The target is a DUF2249 domain-containing protein from Mesorhizobium.

Target sequence: MEDSMGGKARTNLQGRMAEPYDVRRLHPAKKQSAVMSMFDSLEPGHAISVVLDFDPARLKRRFEAFFADDFTWICLELGPREWLVEIGRRKPAR

Starting nanobody, numbered sequentially rather than by an antibody scheme: QVQLVESGGGSVQAGGSLRLSCAASGKTSDIDIMGWFRQAPGKEREGVAALDPDIGWKYYADSVKGRFTVSLDNAKNTVYLQMNSLKPEDTALYYCAAFLPDSSTSLGSNVWSYWGQGTQVTVSA

This is the structural model for those sequences.
């Protein structure tokens, strides 16, 4: 899995690469659970960006159920063919 | 509408096991997620375990991982919580809850909409 922008990323990105996780490469049955698991593994205060090939409304509702007030959700690109969503994990209220 | 009926609570010595059951009835095809919460005296209610059968994803609180297992019998619309290696800290009133899918006009779309009456679990040292 070679990043086609590898040389450019090292030169033009003064820090870490911010490539979204692309669920289109996953089996349909695993897409939503993969996003849920990646979020559950995030450190508080961190975020992931994901590319989805399905309407994310049901996925967001799952986040509301499991993670309630512990996540943020920003839809950066609105379909209808693909969505780019940033999902952040809030720090504990302390 | 959905009704949830818990059973299986009781008293047990530390190290013991209990299995809680929660039977769902009514419009159960509308349920997306089922889960277990608990509330100990003087503490806030906390999530314990939950299951989304559509995507095969299960949640467990850190305090119960490896000891508790949530499962669902679709034919009976019943969710179970198998509790092993019980500790006095697990003493609480345990609630079954259901999260319904898209209710764009309902407050339930952002919260767990249906709750059982609760079943007491008491673990003695």
């Amino acid at each position: 899995m070679e990043d086609s922008m590898g040389g450019k990323a090292r030169t033009n990105l003064q820090g870490r690469m911010a490539e979204p996780y692309d669920v289109r490469r996953l089996h349909p049955a695993k897409k939503q659970s993969a996003v849920m698991s990646m979020f559950d593994s995030l450190e508080p205060g961190h975020a992931i960006s994901v590319v989805l090939d399905f309407d994310p409304a049901r996925l967001k509702r799952r986040f509301e159920a499991f993670f309630a007030d512990d996540f943020t959700w920003i839809c950066l690109e609105l379909g209808p063919r693909e969505w780019l969503v940033e999902i952040g994990r809030r720090k504990p209220a302390r | 509408q959905v009704q949830l009926v818990e059973s299986g609570g009781g008293s047990v010595q530390a190290g013991g096991s209990l299995r809680l059951s929660c039977a769902a009835s009514g419009k159960t095809s509308d349920i997306d997620i089922m889960g277990w919460f608990r509330q100990a005296p003087g503490k806030e209610r906390e999530g314990v375990a939950a299951l989304d059968p559509d995507i095969g994803w299960k949640y467990y609180a850190d305090s119960v991982k490896g000891r508790f297992t949530v499962s669902l019998d679709n034919a009976k619309n019943t969710v179970y919580l198998q509790m092993n290696s019980l500790k006095p800290e697990d003493t609480a009133l345990y609630y079954c809850a259901a999260f319904l899918p898209d209710s764009s006009t309902s407050l339930g779309s952002n919260v767990w909409s249906y709750w059982g009456q609760g079943t007491q679990v008491t673990v003695s040292a």

All structures and binding outcomes described here come from computation, not from measurement.

Round 1 combines A50V and D52F in the binder's CDR2 with S109G in CDR3, and the variant is predicted to bind far more weakly than the starting design, which remains the incumbent. Originally, A50 and D52 rest against target F66, D52 forms a salt bridge with target R62, and S109 grazes target E64. The variant cannot be placed reliably on the target. Losing the charge pair and crowding F66 are plausible causes, but the edits cannot be judged separately.

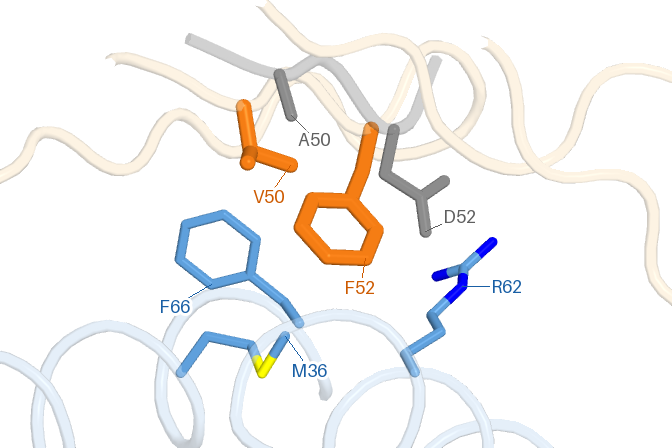
D52F and A50V with target M36, R62 and F66, showing old side chains in gray, new ones in orange and target residues in blue. Only one of the repeated predictions is pictured each time, with dashes for its possible hydrogen bonds; the discussion ignores those that don't recur across predictions.

Round 2 makes the CDR3 edit L100D, and predicted affinity is essentially unchanged. The leucine only brushes target R61, and the aspartate finds no lasting partner despite its complementary charge. The edit is not kept.

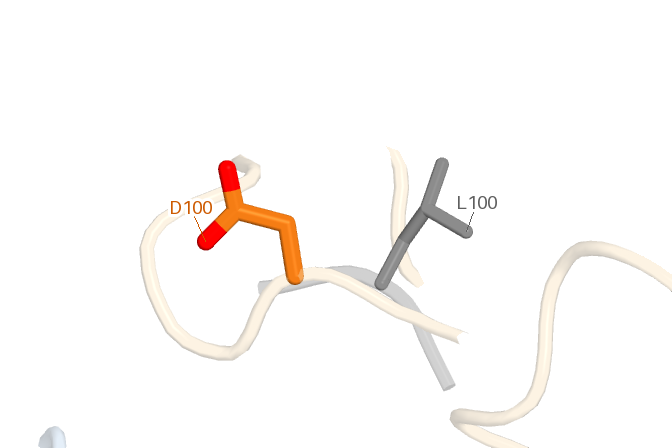
L100D, with no target residue near enough to draw.

In round 3, A50G, D52R and S109K together are strongly disfavored by the calculation. No dependable pose emerges to show what becomes of the contacts with target R62, E64 and F66. An arginine in place of binder D52 could turn attraction to R62 into repulsion, although the other edits may share responsibility.

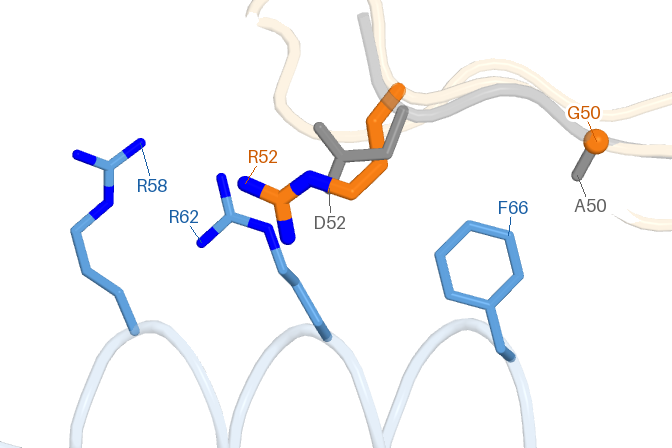
D52R and A50G, laid onto the incumbent's pose, with target R58, R62 and F66.

Round 4 introduces D54Q in CDR2, which is predicted to bind about as tightly as the incumbent. Salt bridges to target R58 and R62 give way to a hydrogen bond with R62. A neutral polar group thus appears sufficient here, but it brings no advantage and D54 stays.

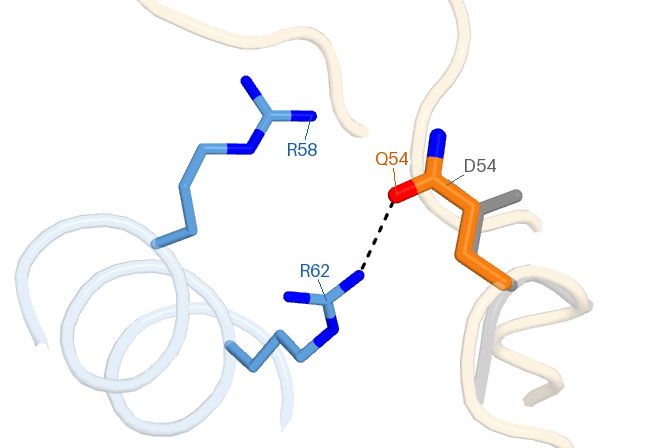
D54Q with target R58 and R62.

With D30E in round 5, predicted affinity holds level. Neither acid makes a persistent contact from this CDR1 position, so the extra methylene presumably has nothing to act on. The incumbent is retained.

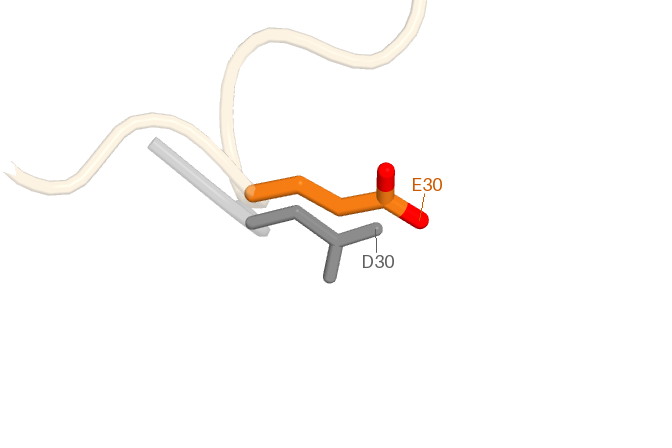
D30E, with no target residue within drawing range.

Round 6 tests W57T in CDR2, and predicted affinity decreases sharply. The tryptophan lies across target S33, M36, D40, F66 and F67 and hydrogen-bonds to target S37, whereas the threonine variant has no trustworthy placement. A small polar side chain probably cannot cover this patch, with its hydrophobic methionine and phenylalanines.

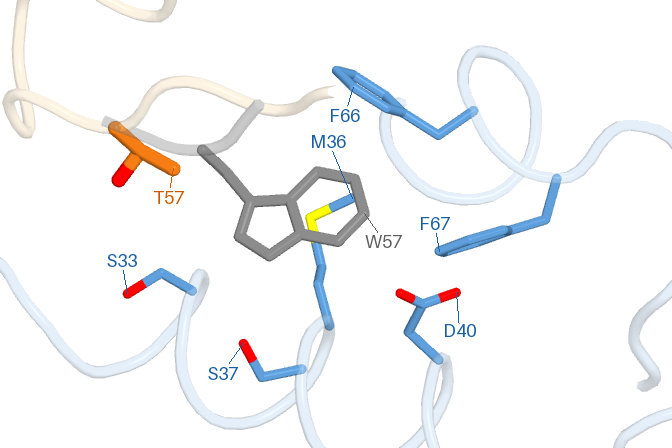
W57T with target S33, M36, S37, D40, F66 and F67.

D54E, in round 7, is neither favored nor disfavored by the calculation. Glutamate reproduces the aspartate's salt bridges with target R58 and R62, perhaps because these flexible arginines accommodate its added length. Together with D54Q, this suggests some tolerance of both length and charge. The incumbent keeps its aspartate.

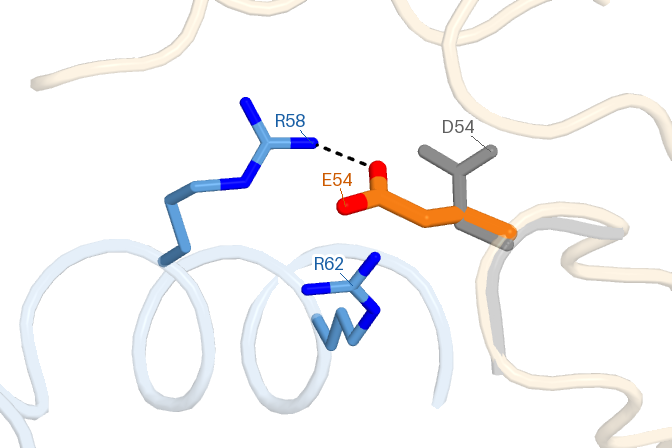
D54E with target R58 and R62.

Round 8 brings S109N, which leaves predicted affinity about where it was and is not adopted. The serine's marginal contact with target E64 disappears, and the asparagine establishes nothing stable in its place. That contact seems to contribute little.

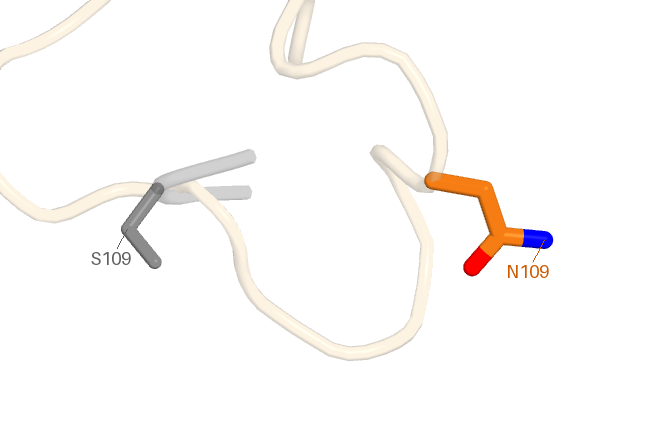
S109N, with the old binder laid onto the new pose and no target residue close enough to draw.

In round 9, the W57M variant is predicted to bind much more weakly. Its pose is too uncertain to show any replacement for the tryptophan's contacts around target M36, F66 and F67. Methionine is hydrophobic but flexible and has no flat ring, so hydrophobicity alone appears insufficient here.

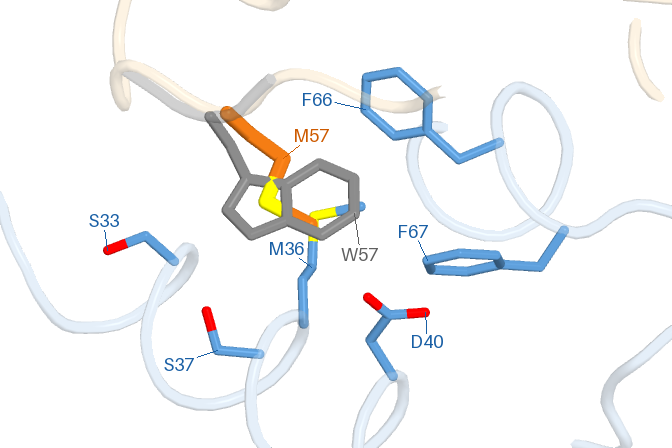
W57M with target S33, M36, S37, D40, F66 and F67.

Round 10 makes the CDR2 edit I55Y, and predicted affinity decreases. The isoleucine sits against target Q32 and R62, while the tyrosine variant yields no reliable arrangement. The larger ring may fit poorly in that space, though no modelled contact confirms this.

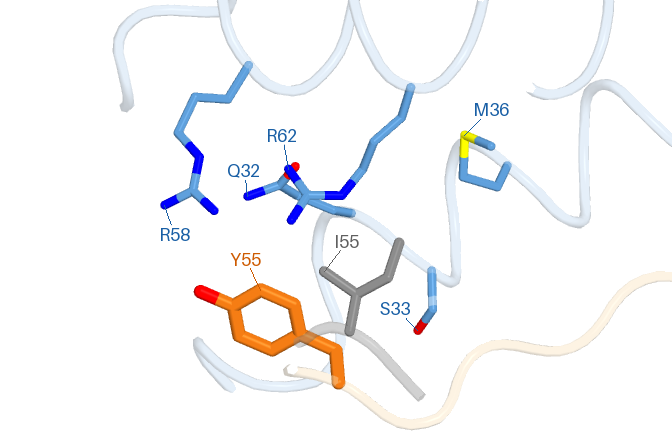
I55Y, laid onto the incumbent's pose, with target Q32, S33, M36, R58 and R62.

The CDR1 edit I33L, in round 11, is disfavored by the calculation. Binder I33 leans on target R62 and F66, and with leucine the binding geometry becomes uncertain. Because the two side chains are isomers, the result suggests that this site is sensitive to shape.

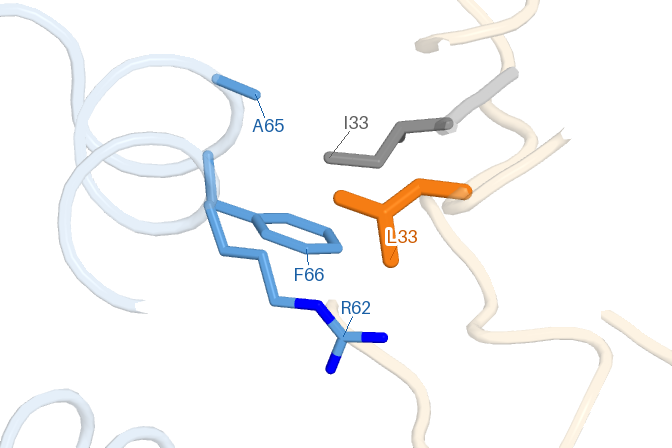
I33L with target R62, A65 and F66.

Round 12 tries W57N, giving a large decrease in predicted affinity. The incumbent's tryptophan spans the target surface from S33 and M36 to F66 and F67, but the asparagine variant cannot be positioned with confidence. An amide can donate a hydrogen bond, as the indole does to target S37, yet that ability seems no substitute for an aromatic face.

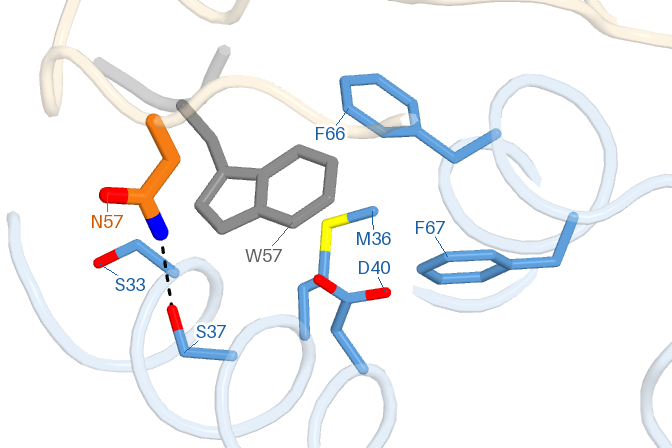
W57N with target S33, M36, S37, D40, F66 and F67.

In round 13, I33V is predicted to bind more weakly than the incumbent, which is still the starting design. Valine keeps the branching of isoleucine but is one carbon smaller, and it may reach target R62 and F66 less well. Without a well-defined pose, this remains an inference.

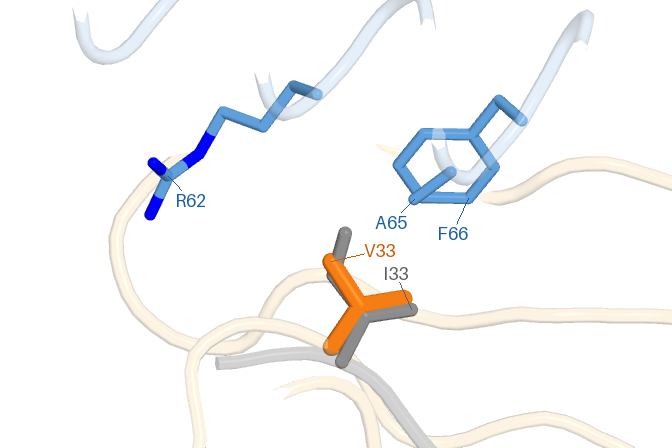
I33V with target R62, A65 and F66.

Round 14 tests I33W, and predicted affinity increases. The tryptophan preserves the isoleucine's contacts with target R62 and F66 and extends to target R61 and A65. Its broad ring plausibly suits this helical surface, where arginine side chains, an alanine and a phenyl ring all offer something to lie against.

Elsewhere, binder D54 loses its salt bridge to target R62, binder W57 its hydrogen bond to target S37, and binder F99 its contact with target A65. The wider coverage apparently outweighs these losses, and the I33W variant becomes the incumbent.

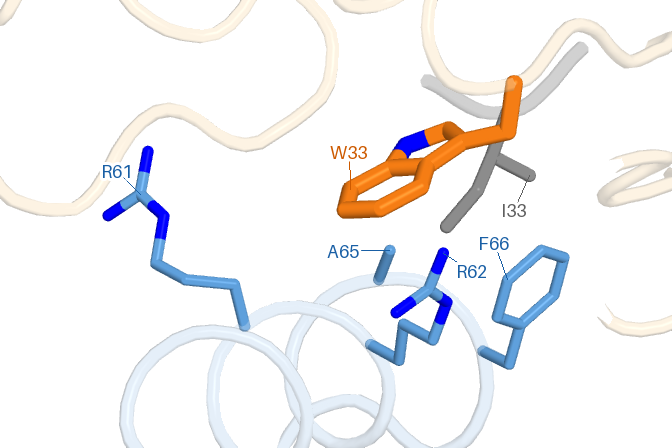
I33W with target R61, R62, A65 and F66.

Round 15 adds W57F, and the variant is predicted to bind more tightly. In the incumbent, W57 contacts target M36, S37, D40, F66 and F67. Phenylalanine retains all of these except D40, and binder I55 gains a contact with target S33.

Set beside the threonine, methionine and asparagine variants, this suggests that an aromatic ring is what position 57 needs, although those edits were made before I33W. With the hydrogen bond to S37 already absent, the indole nitrogen may have little left to offer. W57F is carried forward with I33W.

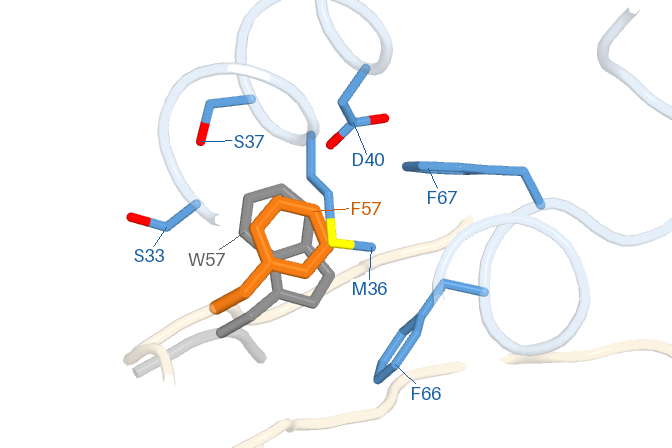
W57F with target S33, M36, S37, D40, F66 and F67.

In round 16, the CDR3 edit P101I is strongly disfavored by the calculation and is discarded. The incumbent's proline only skims target R58, whereas isoleucine settles against target R58 and R61, and binder F57 loses contact with target S37. These changes do not explain so large a decrease. One possibility is that proline holds the loop in a useful conformation.

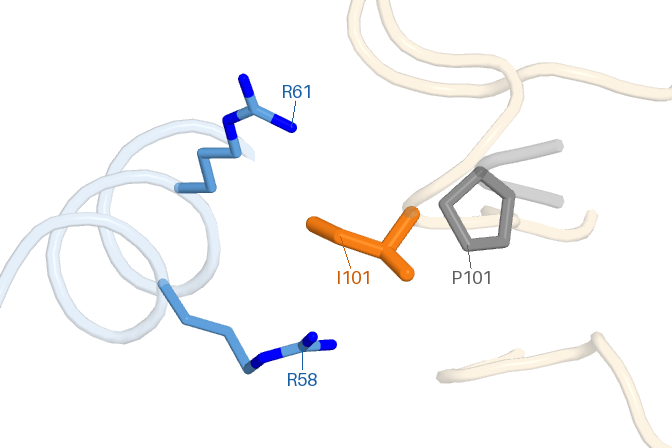
P101I with target R58 and R61.

Round 17 combines P53R and G56P in CDR2 with S103A in CDR3, and the set is favored by the calculation. Binder positions 53 and 103 have no consistent target contact before or after. P56 meets target S33, where the glycine had no steady partner, and binder F57 gains a contact with target D40. Proline may add surface and stiffen CDR2, but no variant isolates its effect. All three edits enter the incumbent.

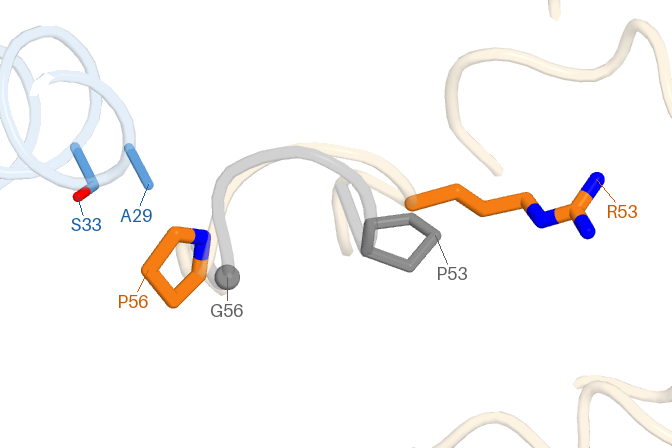
G56P and P53R with target A29 and S33.

The best design overall carries I33W, P53R, G56P, W57F and S103A. It is predicted to bind far more tightly than the starting design, with moderate confidence in the modelled interface.

Final sequence: QVQLVESGGGSVQAGGSLRLSCAASGKTSDIDWMGWFRQAPGKEREGVAALDRDIPFKYYADSVKGRFTVSLDNAKNTVYLQMNSLKPEDTALYYCAAFLPDASTSLGSNVWSYWGQGTQVTVSA

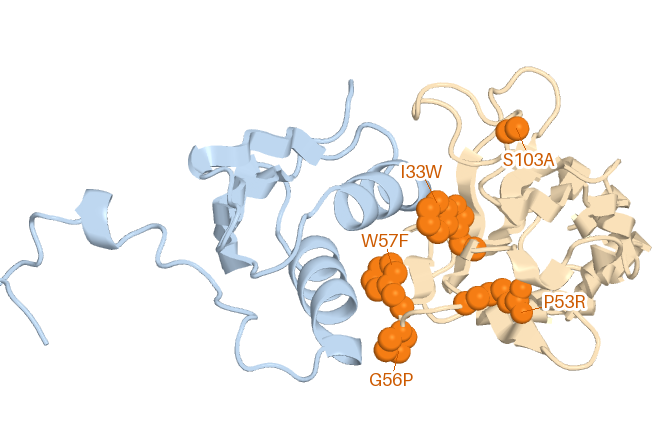
The whole final complex, with the target in pale blue, the binder in pale orange and side chains that differ from the start as orange spheres.

The predictions favor a binder that covers the target's helical patch around M36, A65, F66 and F67 with aromatic rings and meets the neighboring arginines with acids. Tryptophan is the preferred residue among those tried at binder position 33, spanning target R61, R62, A65 and F66. Phenylalanine is preferred at position 57, against target M36, D40, F66 and F67. Binder A50 and Y59 also border F66, while I55 and P56 lie against target S33.

Among the binder's acids, D32 pairs with target R58, and D52 and D54 pair with target R62 in the final model, although position 54 also accepts glutamate or glutamine in the starting design. Other modelled contacts are untested by edits. Framework K65 forms a salt bridge with target D40, and CDR3 residues G108 and N110 make backbone hydrogen bonds to target R61. Binder V111 lies along target R61, E64 and A65, and W112 rests on A65 and hydrogen-bonds to its backbone.

The calculations argue against nonaromatic residues at binder position 57, leucine or valine at 33, tyrosine at 55 and isoleucine in place of P101. They also favor keeping the small A50 and acidic D52, though that evidence comes only from combined edits. The single edits at peripheral positions 30, 100 and 109 offer no predicted gain.